# Fitting an antibody Fv to a Bacillaceae glutaredoxin

Target glutaredoxin: MKPVSEIIIYTNEQCGFCKQQLDWMRKNGIHYTIKDVKNNEEHRSELIKFGARGTPFTIIKTGSEEHKVLGFNKAKLEKLLL

Starting Fv: VH: EVQLQESGPSLVKPSQTLSLTCSVTGDTISIYDISWIRKFPGNKLEYMGYIDYDGDTYYHPSLKSRISITRDTSKNQYYLQLNSVTTEDTATYYCARETDRYWGQGTSVTVSS VL: DIVLTQSPATLSVTPGDSVSLSCRASQSVDDFLHWYQQKSHESPRLLIKYASILDSGIPSRFSGSGSGTDFTLSINSVETEDFGMYFCQQVNFQQTTFGGGTKLEIK

Predicted structure:
């Protein structure tokens, strides 16, 4: 499996699935960068440009590849991160 | 131009499996997600699930035990399978690329004895 | 699950009237809410994305407002082509949901 170089999570602090994903990542010792979309117009604009449907929205970079995970898709996160 | 078209049976018996195909022309499928949505009699819409560009799926929890969404990238086709149907599954079924607003024309399916 | 409640269920108007359609979410979806129009025997047509952004090619008589739980689609001076169903869709979560719809019909 290619090494993960960066994990970016677009979040909204009042989002239940965002809380669940962050809890899961913390329990698994996974490091990430948060981009809040509620109070940051630039981050919200980035999310819209990706065509993302909402939060959480996760970008996982592995080598030269980029994977997008819409929502708290635990199975896909496990596949890519564990 | 990108076009999506649903196809499959218009009549399915209760307890059988509903199988539908979404054929996509005018583009490749590697960049976009494909969603399945259905419209019930009475004009209510239900989001069923999607398959993403990596081939991974999301399903609505109410359907998760009965639904399967797959694809064949060599044919640019997407498939919906809904097991153990009842008359409550009578609907018009759509496939869609929601991010850039391409929707199929829809295909009507009646579940009846 | 996030429930979207649309009201009224049916709105009867004369062409030229201005109308507002309501969509209320059971919990906040921020502005991750879209509005669709669907006419008989047609696929849904995106009108407003992200609560207030008019989609390309949609007439300016359509507008959207709101955030959080309360959203409004407004049509200024309804035209005969505007009659049909209107749906809101929330997209803030893994599972998107639709409202029950509002039927806009000629009086």
């Amino acid at each position: 499996m290619k090494p993960v170089s960066e994990i970016i999570i677009y979040t909204n602090e009042q989002c239940g699935f965002c809380k669940q994903q962050l809890d899961w990542m913390r329990k698994n010792g996974i490091h990430y960068t948060i981009k809040d979309v509620k109070n940051n117009e630039e981050h919200r604009s980035e999310l819209i440009k990706f065509g993302a449907r909402g939060t959480p929205f996760t970008i996982i970079k592995t080598g030269s590849e980029e994977h997008k995970v819409l929502g708290f898709n635990k199975a896909k996160l496990e596949k890519l991160l564990l | 131009e990108v076009q999506l078209q649903e196809s499959g049976p218009s009549l399915v018996k209760p307890s059988q499996t509903l199988s539908l195909t979404c054929s996509v022309t005018g583009d490749t499928i590697s960049i976009y997600d494909i969603s399945w949505i259905r419209k019930f009699p009475g004009n209510k819409l239900e989001y069923m699930g999607y398959i993403d560009y990596d081939g991974d799926t999301y399903y609505h929890p109410s359907l998760k035990s009965r639904i399967s969404i797959t694809r064949d990238t060599s044919k640019n086709q997407y498939y919906l399978q809904l097991n153990s149907v009842t008359t409550e599954d009578t609907a018009t079924y759509y496939c869609a690329r929601e991010t850039d607003r391409y929707w199929g024309q829809g295909t009507s399916v009646t579940v009846s004895s | 699950d996030i429930v979207l409640t649309q009201s009224p269920a049916t709105l009867s108007v004369t062409p030229g009237d201005s109308v507002s359609l309501s969509c209320r979410a059971s919990q906040s979806v921020d502005d991750f809410l879209h509005w669709y129009q669907q006419k008989s025997h047609e696929s849904p047509r995106l009108l407003i994305k992200y609560a207030s952004i008019l989609d390309s090619g949609i007439p300016s008589r359509f507008s959207g407002s709101g955030s959080g739980t309360d959203f409004t689609l407004s049509i200024n001076s309804v035209e005969t082509e505007d009659f049909g169903m209107y749906f809101c869709q929330q997209v803030n979560f893994q599972q998107t949901t639709f409202g029950g719809g509002t039927k806009l019909e000629i009086k």

The site centred on the target's G51–G54 loop, which presents R53. Around it lay a helix bearing R44, L47 and I48, a strand bearing H67, K68 and L70, and a helical K76. The starting heavy chain (HC) approached R53, the strand and K76, while the light chain (LC) covered the loop and the R44 helix.

Binder residues are marked HC or LC, unmarked residues are the target's, and numbering is sequential along each chain. Every structure and effect described here was computed, not measured. Each trial modified, and was compared with, the reference: the best design up to that point.

## Trial 1

HC D56→Q was predicted to weaken binding. The aspartate, in CDR-H2, had lain against K76 and formed salt bridges with it and K79. The variant could not be placed reliably, but neutral glutamine cannot form an ion pair, so the lost charge was a plausible cause.

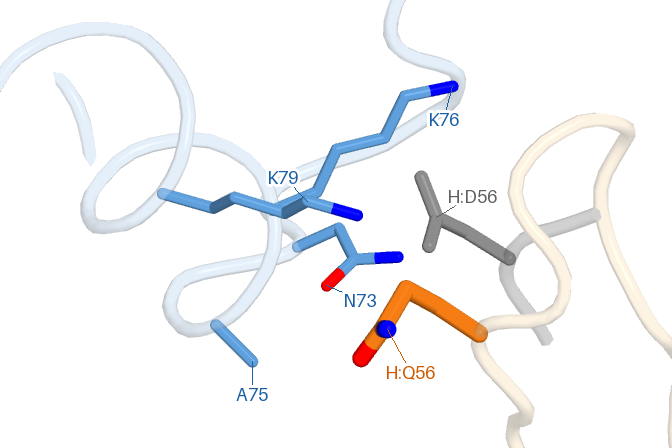
HC D56→Q near K76 and K79, with the old side chain gray, the new one orange and target residues blue. Here and below, any dashes link polar atoms that lie close in one sampled model; the text counts only contacts that most of the models share.

## Trial 2

With HC E98→K, LC D30→Y and LC Q94→S, computed binding went down. HC E98 had paired with R53, LC D30 had hydrogen-bonded to N12, and LC Q94 had grazed L70–N73. Lysine might repel R53, but without a dependable model of the complex, no single swap could be blamed.

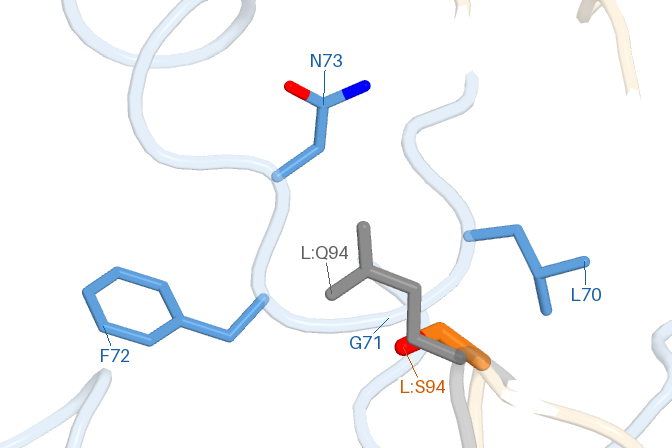
LC Q94→S near L70–N73, with the variant overlaid on the reference pose.

## Trial 3

Combining HC S35→I, Y50→R, Y53→H and Y58→F was predicted to diminish binding. HC Y50 had rested on R53 and L70, and HC Y53 had hydrogen-bonded to the K68 backbone; the other two contributed little contact. The new arrangement was uncertain, though placing arginine beside R53 may have been costly.

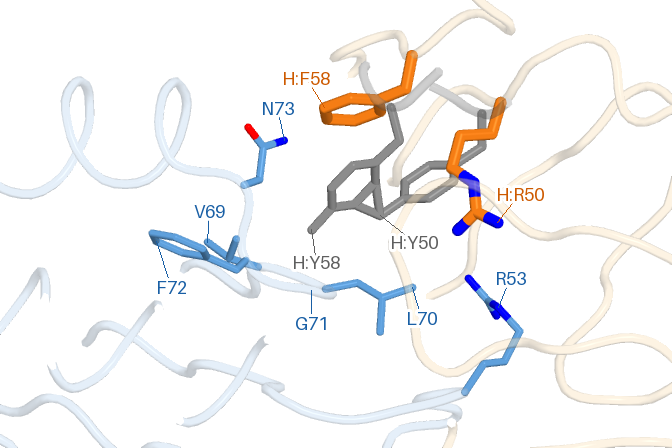
HC Y50→R and Y58→F with R53 and V69–N73.

## Trial 4

LC D31→F was predicted to strengthen binding and became the reference. This CDR-L1 position gave up a salt bridge with R44 to lie against both R44 and I48, while neighbouring LC F32 gained contact with R53. Covering the helix's nonpolar surface apparently outweighed an ion pair, which often earns little when exposed to water.

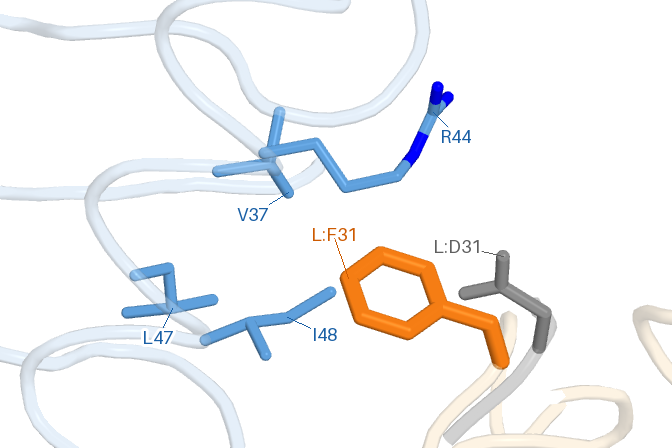
LC D31→F beside V37, R44, L47 and I48.

## Trial 5

LC D30→E left computed binding essentially unchanged, and the reference stood. The longer acid kept the hydrogen bond to N12 and added packing there. Elsewhere, LC F93 gained contact with R53, but polar links to H67, K79 and G54 disappeared, perhaps cancelling the gains.

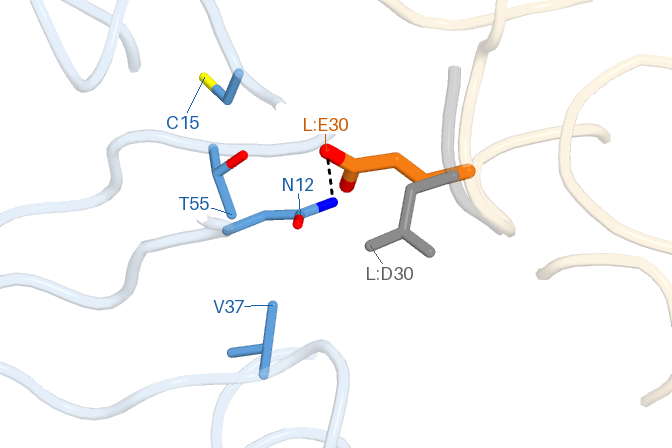
LC D30→E near N12, C15, V37 and T55.

## Trial 6

HC Y32→R with LC D30→E, V91→I and F93→G made no appreciable difference to predicted binding and was not kept. HC position 32 stayed out of contact, and LC E30 touched N12 and K38 without hydrogen bonding. In CDR-L3, LC I91 still met R53 but lost the backbone bond to G54. LC G93 exchanged ring packing on F17 for a backbone bond to T55.

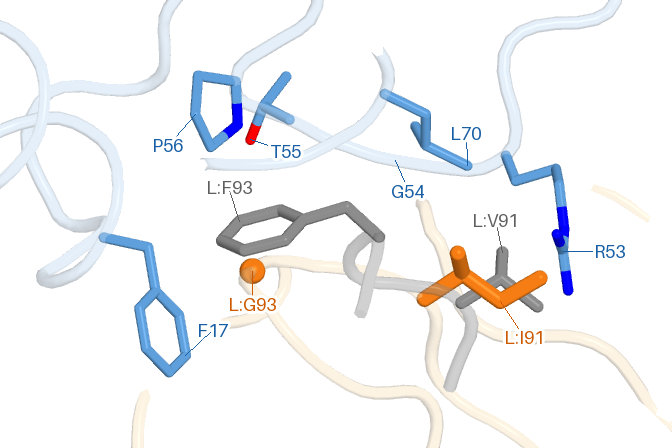
LC F93→G and V91→I near F17 and R53–P56, with the old binder overlaid on the new pose.

## Trial 7

Computed binding also held level with only LC V91→I and F93→G, so the reference remained. The G54 bond and F17 contact again gave way to a T55 backbone bond, and LC Q94 settled against F72 and N73. CDR-L3 seemed to have comparably good ways of meeting this surface.

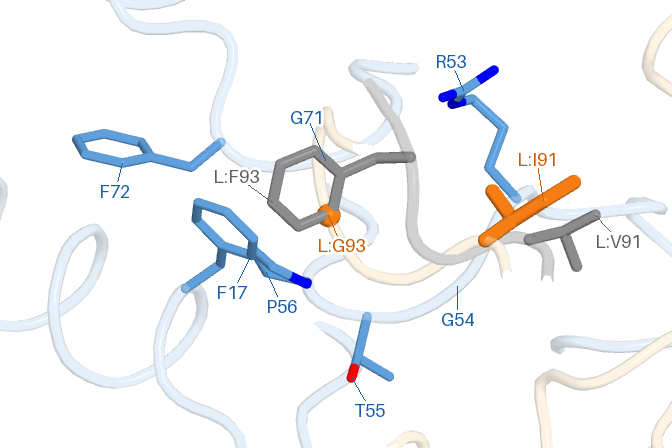
LC F93→G and V91→I with F17, R53–P56, G71 and F72.

## Trial 8

HC I31→R, LC N92→L and LC Q95→T together were predicted to boost binding, and all were carried forward. LC position 92 only brushed the target loop before and after, and the other two made no lasting contact.

Elsewhere, LC F93 gained a backbone bond with R53, LC I53 met I48 and HC D54 met H67, while LC F32 left T55 and LC V91 lost its G54 bond. The benefit may have been indirect and could not be assigned to one swap.

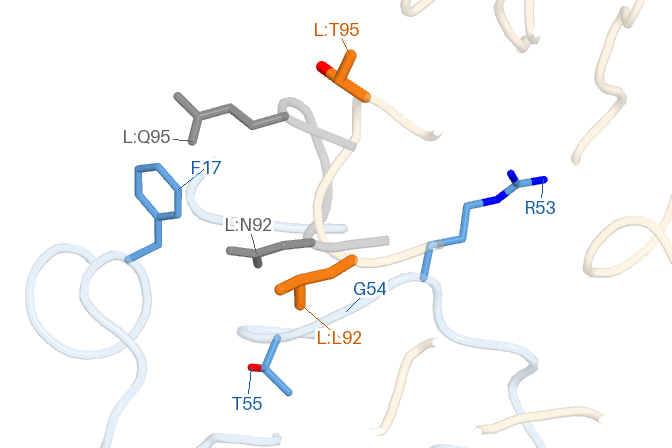
LC N92→L and Q95→T near F17 and R53–T55.

## Trial 9

LC F93→G alone had no clear effect on computed binding and was set aside. Its F17 packing and R53 backbone bond were lost, while LC F31 reached V37. The ring appeared dispensable in this setting.

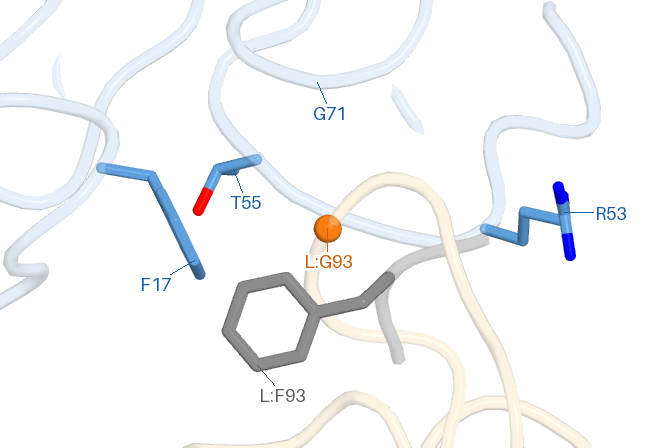
LC F93→G with F17, R53, T55 and G71.

## Trial 10

Computed binding fell sharply with HC Y50→V, D56→L and Y58→E. These swaps removed the side chains that had covered R53, paired with K76 and hydrogen-bonded to N73, respectively. No trustworthy pose emerged. The result agreed with trial 1 on the value of HC D56, although the three effects were inseparable.

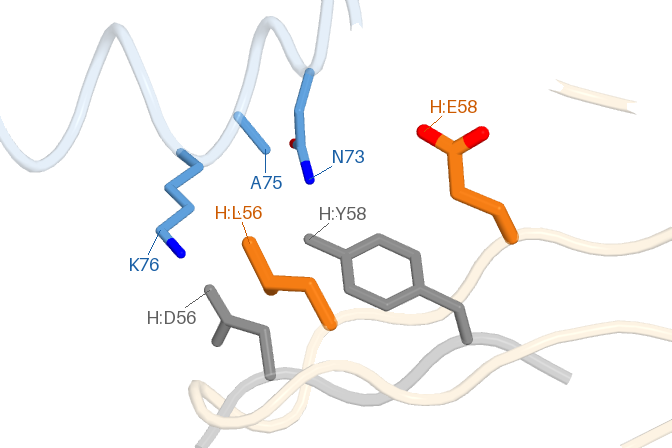
HC D56→L and Y58→E near N73, A75 and K76.

## Trial 11

HC E98→I with LC Q94→H raised computed binding, giving a new reference. HC E98 had by then lost its pairing with R53, and isoleucine made no stable contact either. LC H94 stayed against L70 but lacked glutamine's hydrogen bond to its backbone, and LC F32 left L47. The contacts did not explain the gain, though shedding an unpaired charge might have helped.

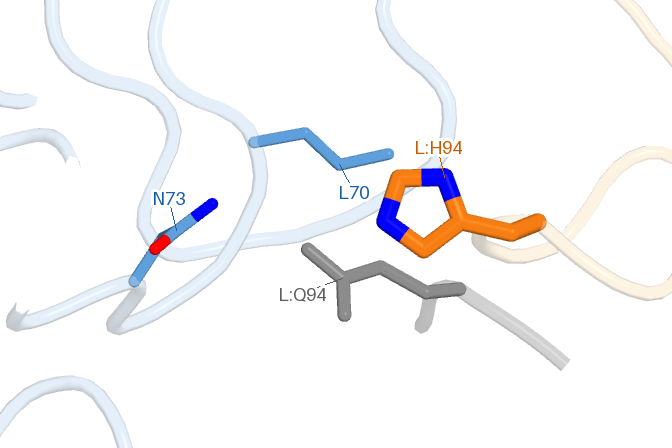
LC Q94→H beside L70 and N73.

## Trial 12

HC S35→R, Y53→E and D56→E with LC T96→Y were predicted to weaken binding. HC R35 made no steady contact, and HC E53 merely skimmed K68. LC Y96 lay on R53 and hydrogen-bonded to it, and HC D33 gained a salt bridge there, but HC Y47 and Y50 lost their hold on that arginine.

HC E56 did not preserve the K76 salt bridge, and HC D52 lost its own. Position 56 thus seemed to need aspartate's geometry as well as its charge, though the other swaps clouded that inference.

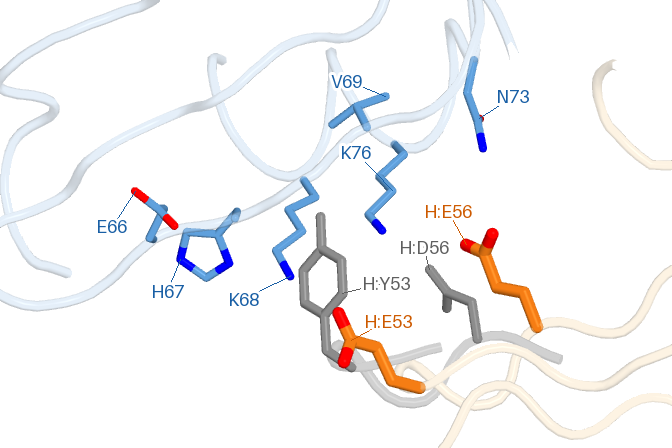
HC Y53→E and D56→E with E66–V69, N73 and K76.

## Trial 13

On its own, LC V91→I was predicted to strengthen binding, and it joined the reference. Valine had only grazed R53, whereas the isoleucine's backbone hydrogen-bonded to it. HC T99 also closed on R53, and LC F31 and F32 on L47, although HC D54 lost a bond to H67.

The extra carbon may have adjusted the loop's seating. The swap had brought no net gain alongside LC F93→G in trials 6 and 7, so its value probably depended on its neighbours.

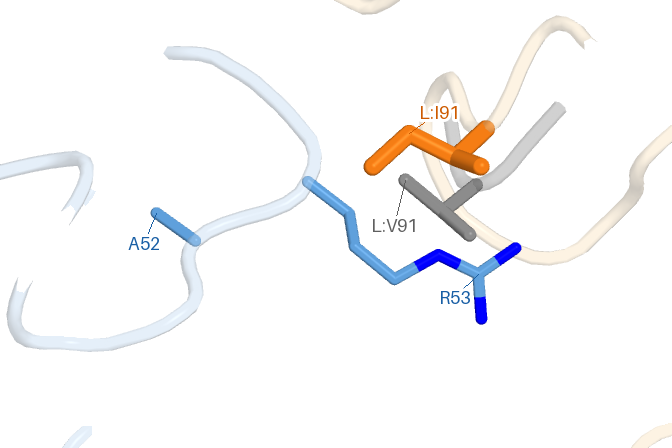
LC V91→I beside A52 and R53.

## Trial 14

LC D30→E, I53→V, L92→N and F93→G were predicted to diminish binding greatly. LC E30 added a hydrogen bond to T55, and LC N92 remained peripheral. The shorter LC V53 scarcely reached I48, and LC G93 gave up packing on F17, G54, T55 and L70.

LC F31 also left I48, LC F32 left A52, and LC I91 lost its R53 bond. Since the swaps at LC 30 and 93 had each been tolerated alone, loosening around I48 was a plausible contributor, but none was isolated here.

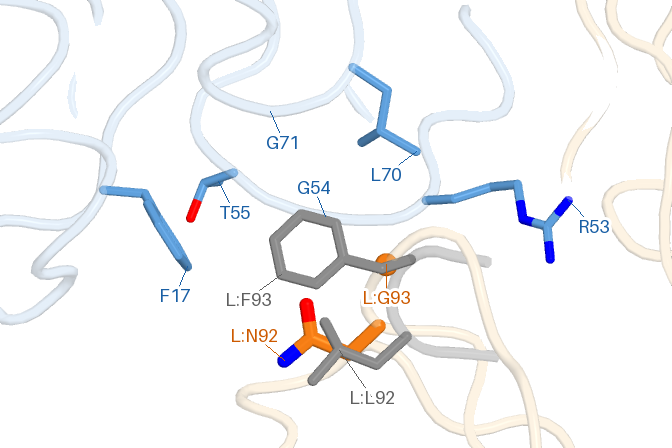
LC F93→G and L92→N near F17, R53–T55, L70 and G71.

## Trial 15

Computed binding went down with HC R31→F and T99→A. Either residue at HC 31 made only glancing contact with K68. In CDR-H3, threonine had touched G51 and R53, while alanine reached only G51. Reduced cover of R53 was the visible change, though either swap could have mattered.

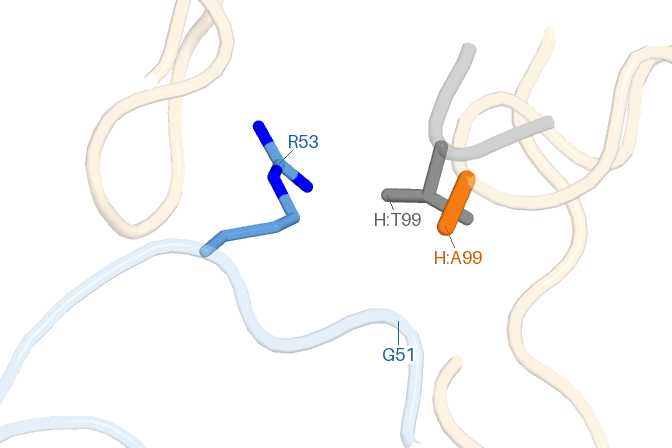
HC T99→A beside G51 and R53.

## Trial 16

LC F31→L lowered computed binding. Phenylalanine had spanned R44, L47 and I48, but leucine held no lasting contact. HC Y53 also lost its bond to K68, while HC D54 regained H67. Together with trial 4, this suggested that the helix called for a broad ring, and that hydrophobicity alone was insufficient.

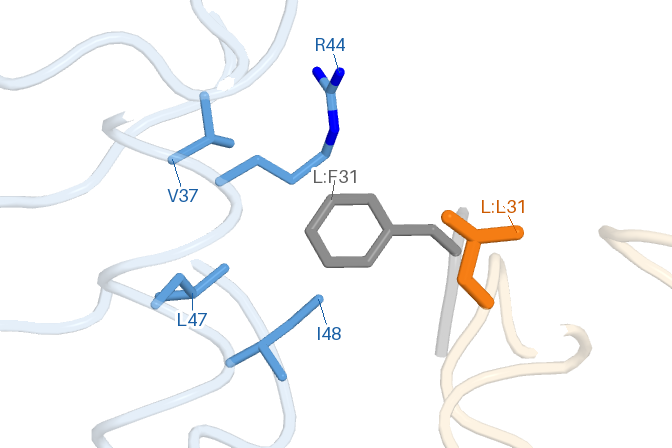
LC F31→L near V37, R44, L47 and I48.

## Trial 17

HC D52→E with LC D55→V, F93→G and T96→S was predicted to boost binding, and all four were kept. HC D52 had drifted out of contact, and the longer glutamate restored a salt bridge to K76. LC G93 shed the ring's packing but retained its backbone bonds with R53. LC V55 stayed clear of the target, LC S96 remained marginal, and LC F32 left A52. The renewed ion pair was a likely contributor, although it was never tested alone.

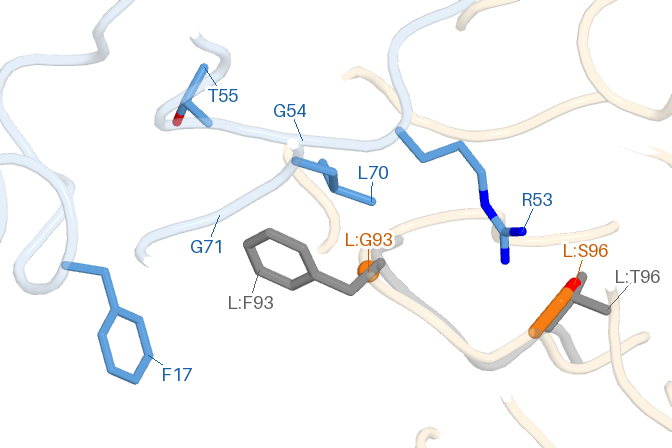
LC F93→G and T96→S with F17, R53–T55, L70 and G71.

## The final design

Trial 17 gave the best design, with a confidently modelled interface and far stronger predicted binding than the start. It carried HC I31→R, D52→E and E98→I, and LC D31→F, D55→V, V91→I, N92→L, F93→G, Q94→H, Q95→T and T96→S.

Final Fv: VH: EVQLQESGPSLVKPSQTLSLTCSVTGDTISRYDISWIRKFPGNKLEYMGYIEYDGDTYYHPSLKSRISITRDTSKNQYYLQLNSVTTEDTATYYCARITDRYWGQGTSVTVSS VL: DIVLTQSPATLSVTPGDSVSLSCRASQSVDFFLHWYQQKSHESPRLLIKYASILVSGIPSRFSGSGSGTDFTLSINSVETEDFGMYFCQQILGHTSTFGGGTKLEIK

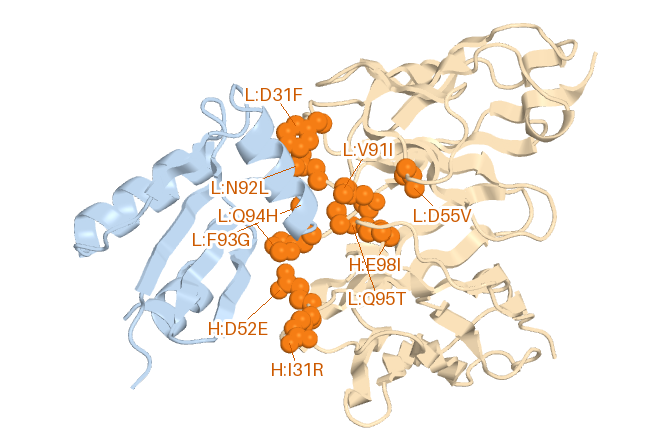
The final complex, with the target pale blue, the binder pale orange and side chains differing from the start as orange spheres.

## What the target wants from a binder

The predictions favored enclosing R53 with neutral groups: a hydrogen bond from framework residue HC Y47, packing from HC Y50, HC T99 and LC F32, and backbone bonds from LC I91, G93 and T95. The final design needed neither an acid at HC 98 nor a ring at LC 93.

Along the R44–I48 helix, they favored broad nonpolar cover from LC F31, supported by LC F32, Y50 and I53. At K76, they favored acids of suitable reach: HC E52, D54 and D56. HC Y53 at K68, LC H94 at L70 and LC D30 at N12 completed the rim.

The clearest things to avoid, each predicted to bind less well in a single-swap comparison, were a neutral amide at HC 56 and aspartate or leucine in place of LC F31. Combined swaps gave more tentative warnings against replacing HC Y50 or Y53, shortening HC T99 or LC I53, and placing positive charge near R53.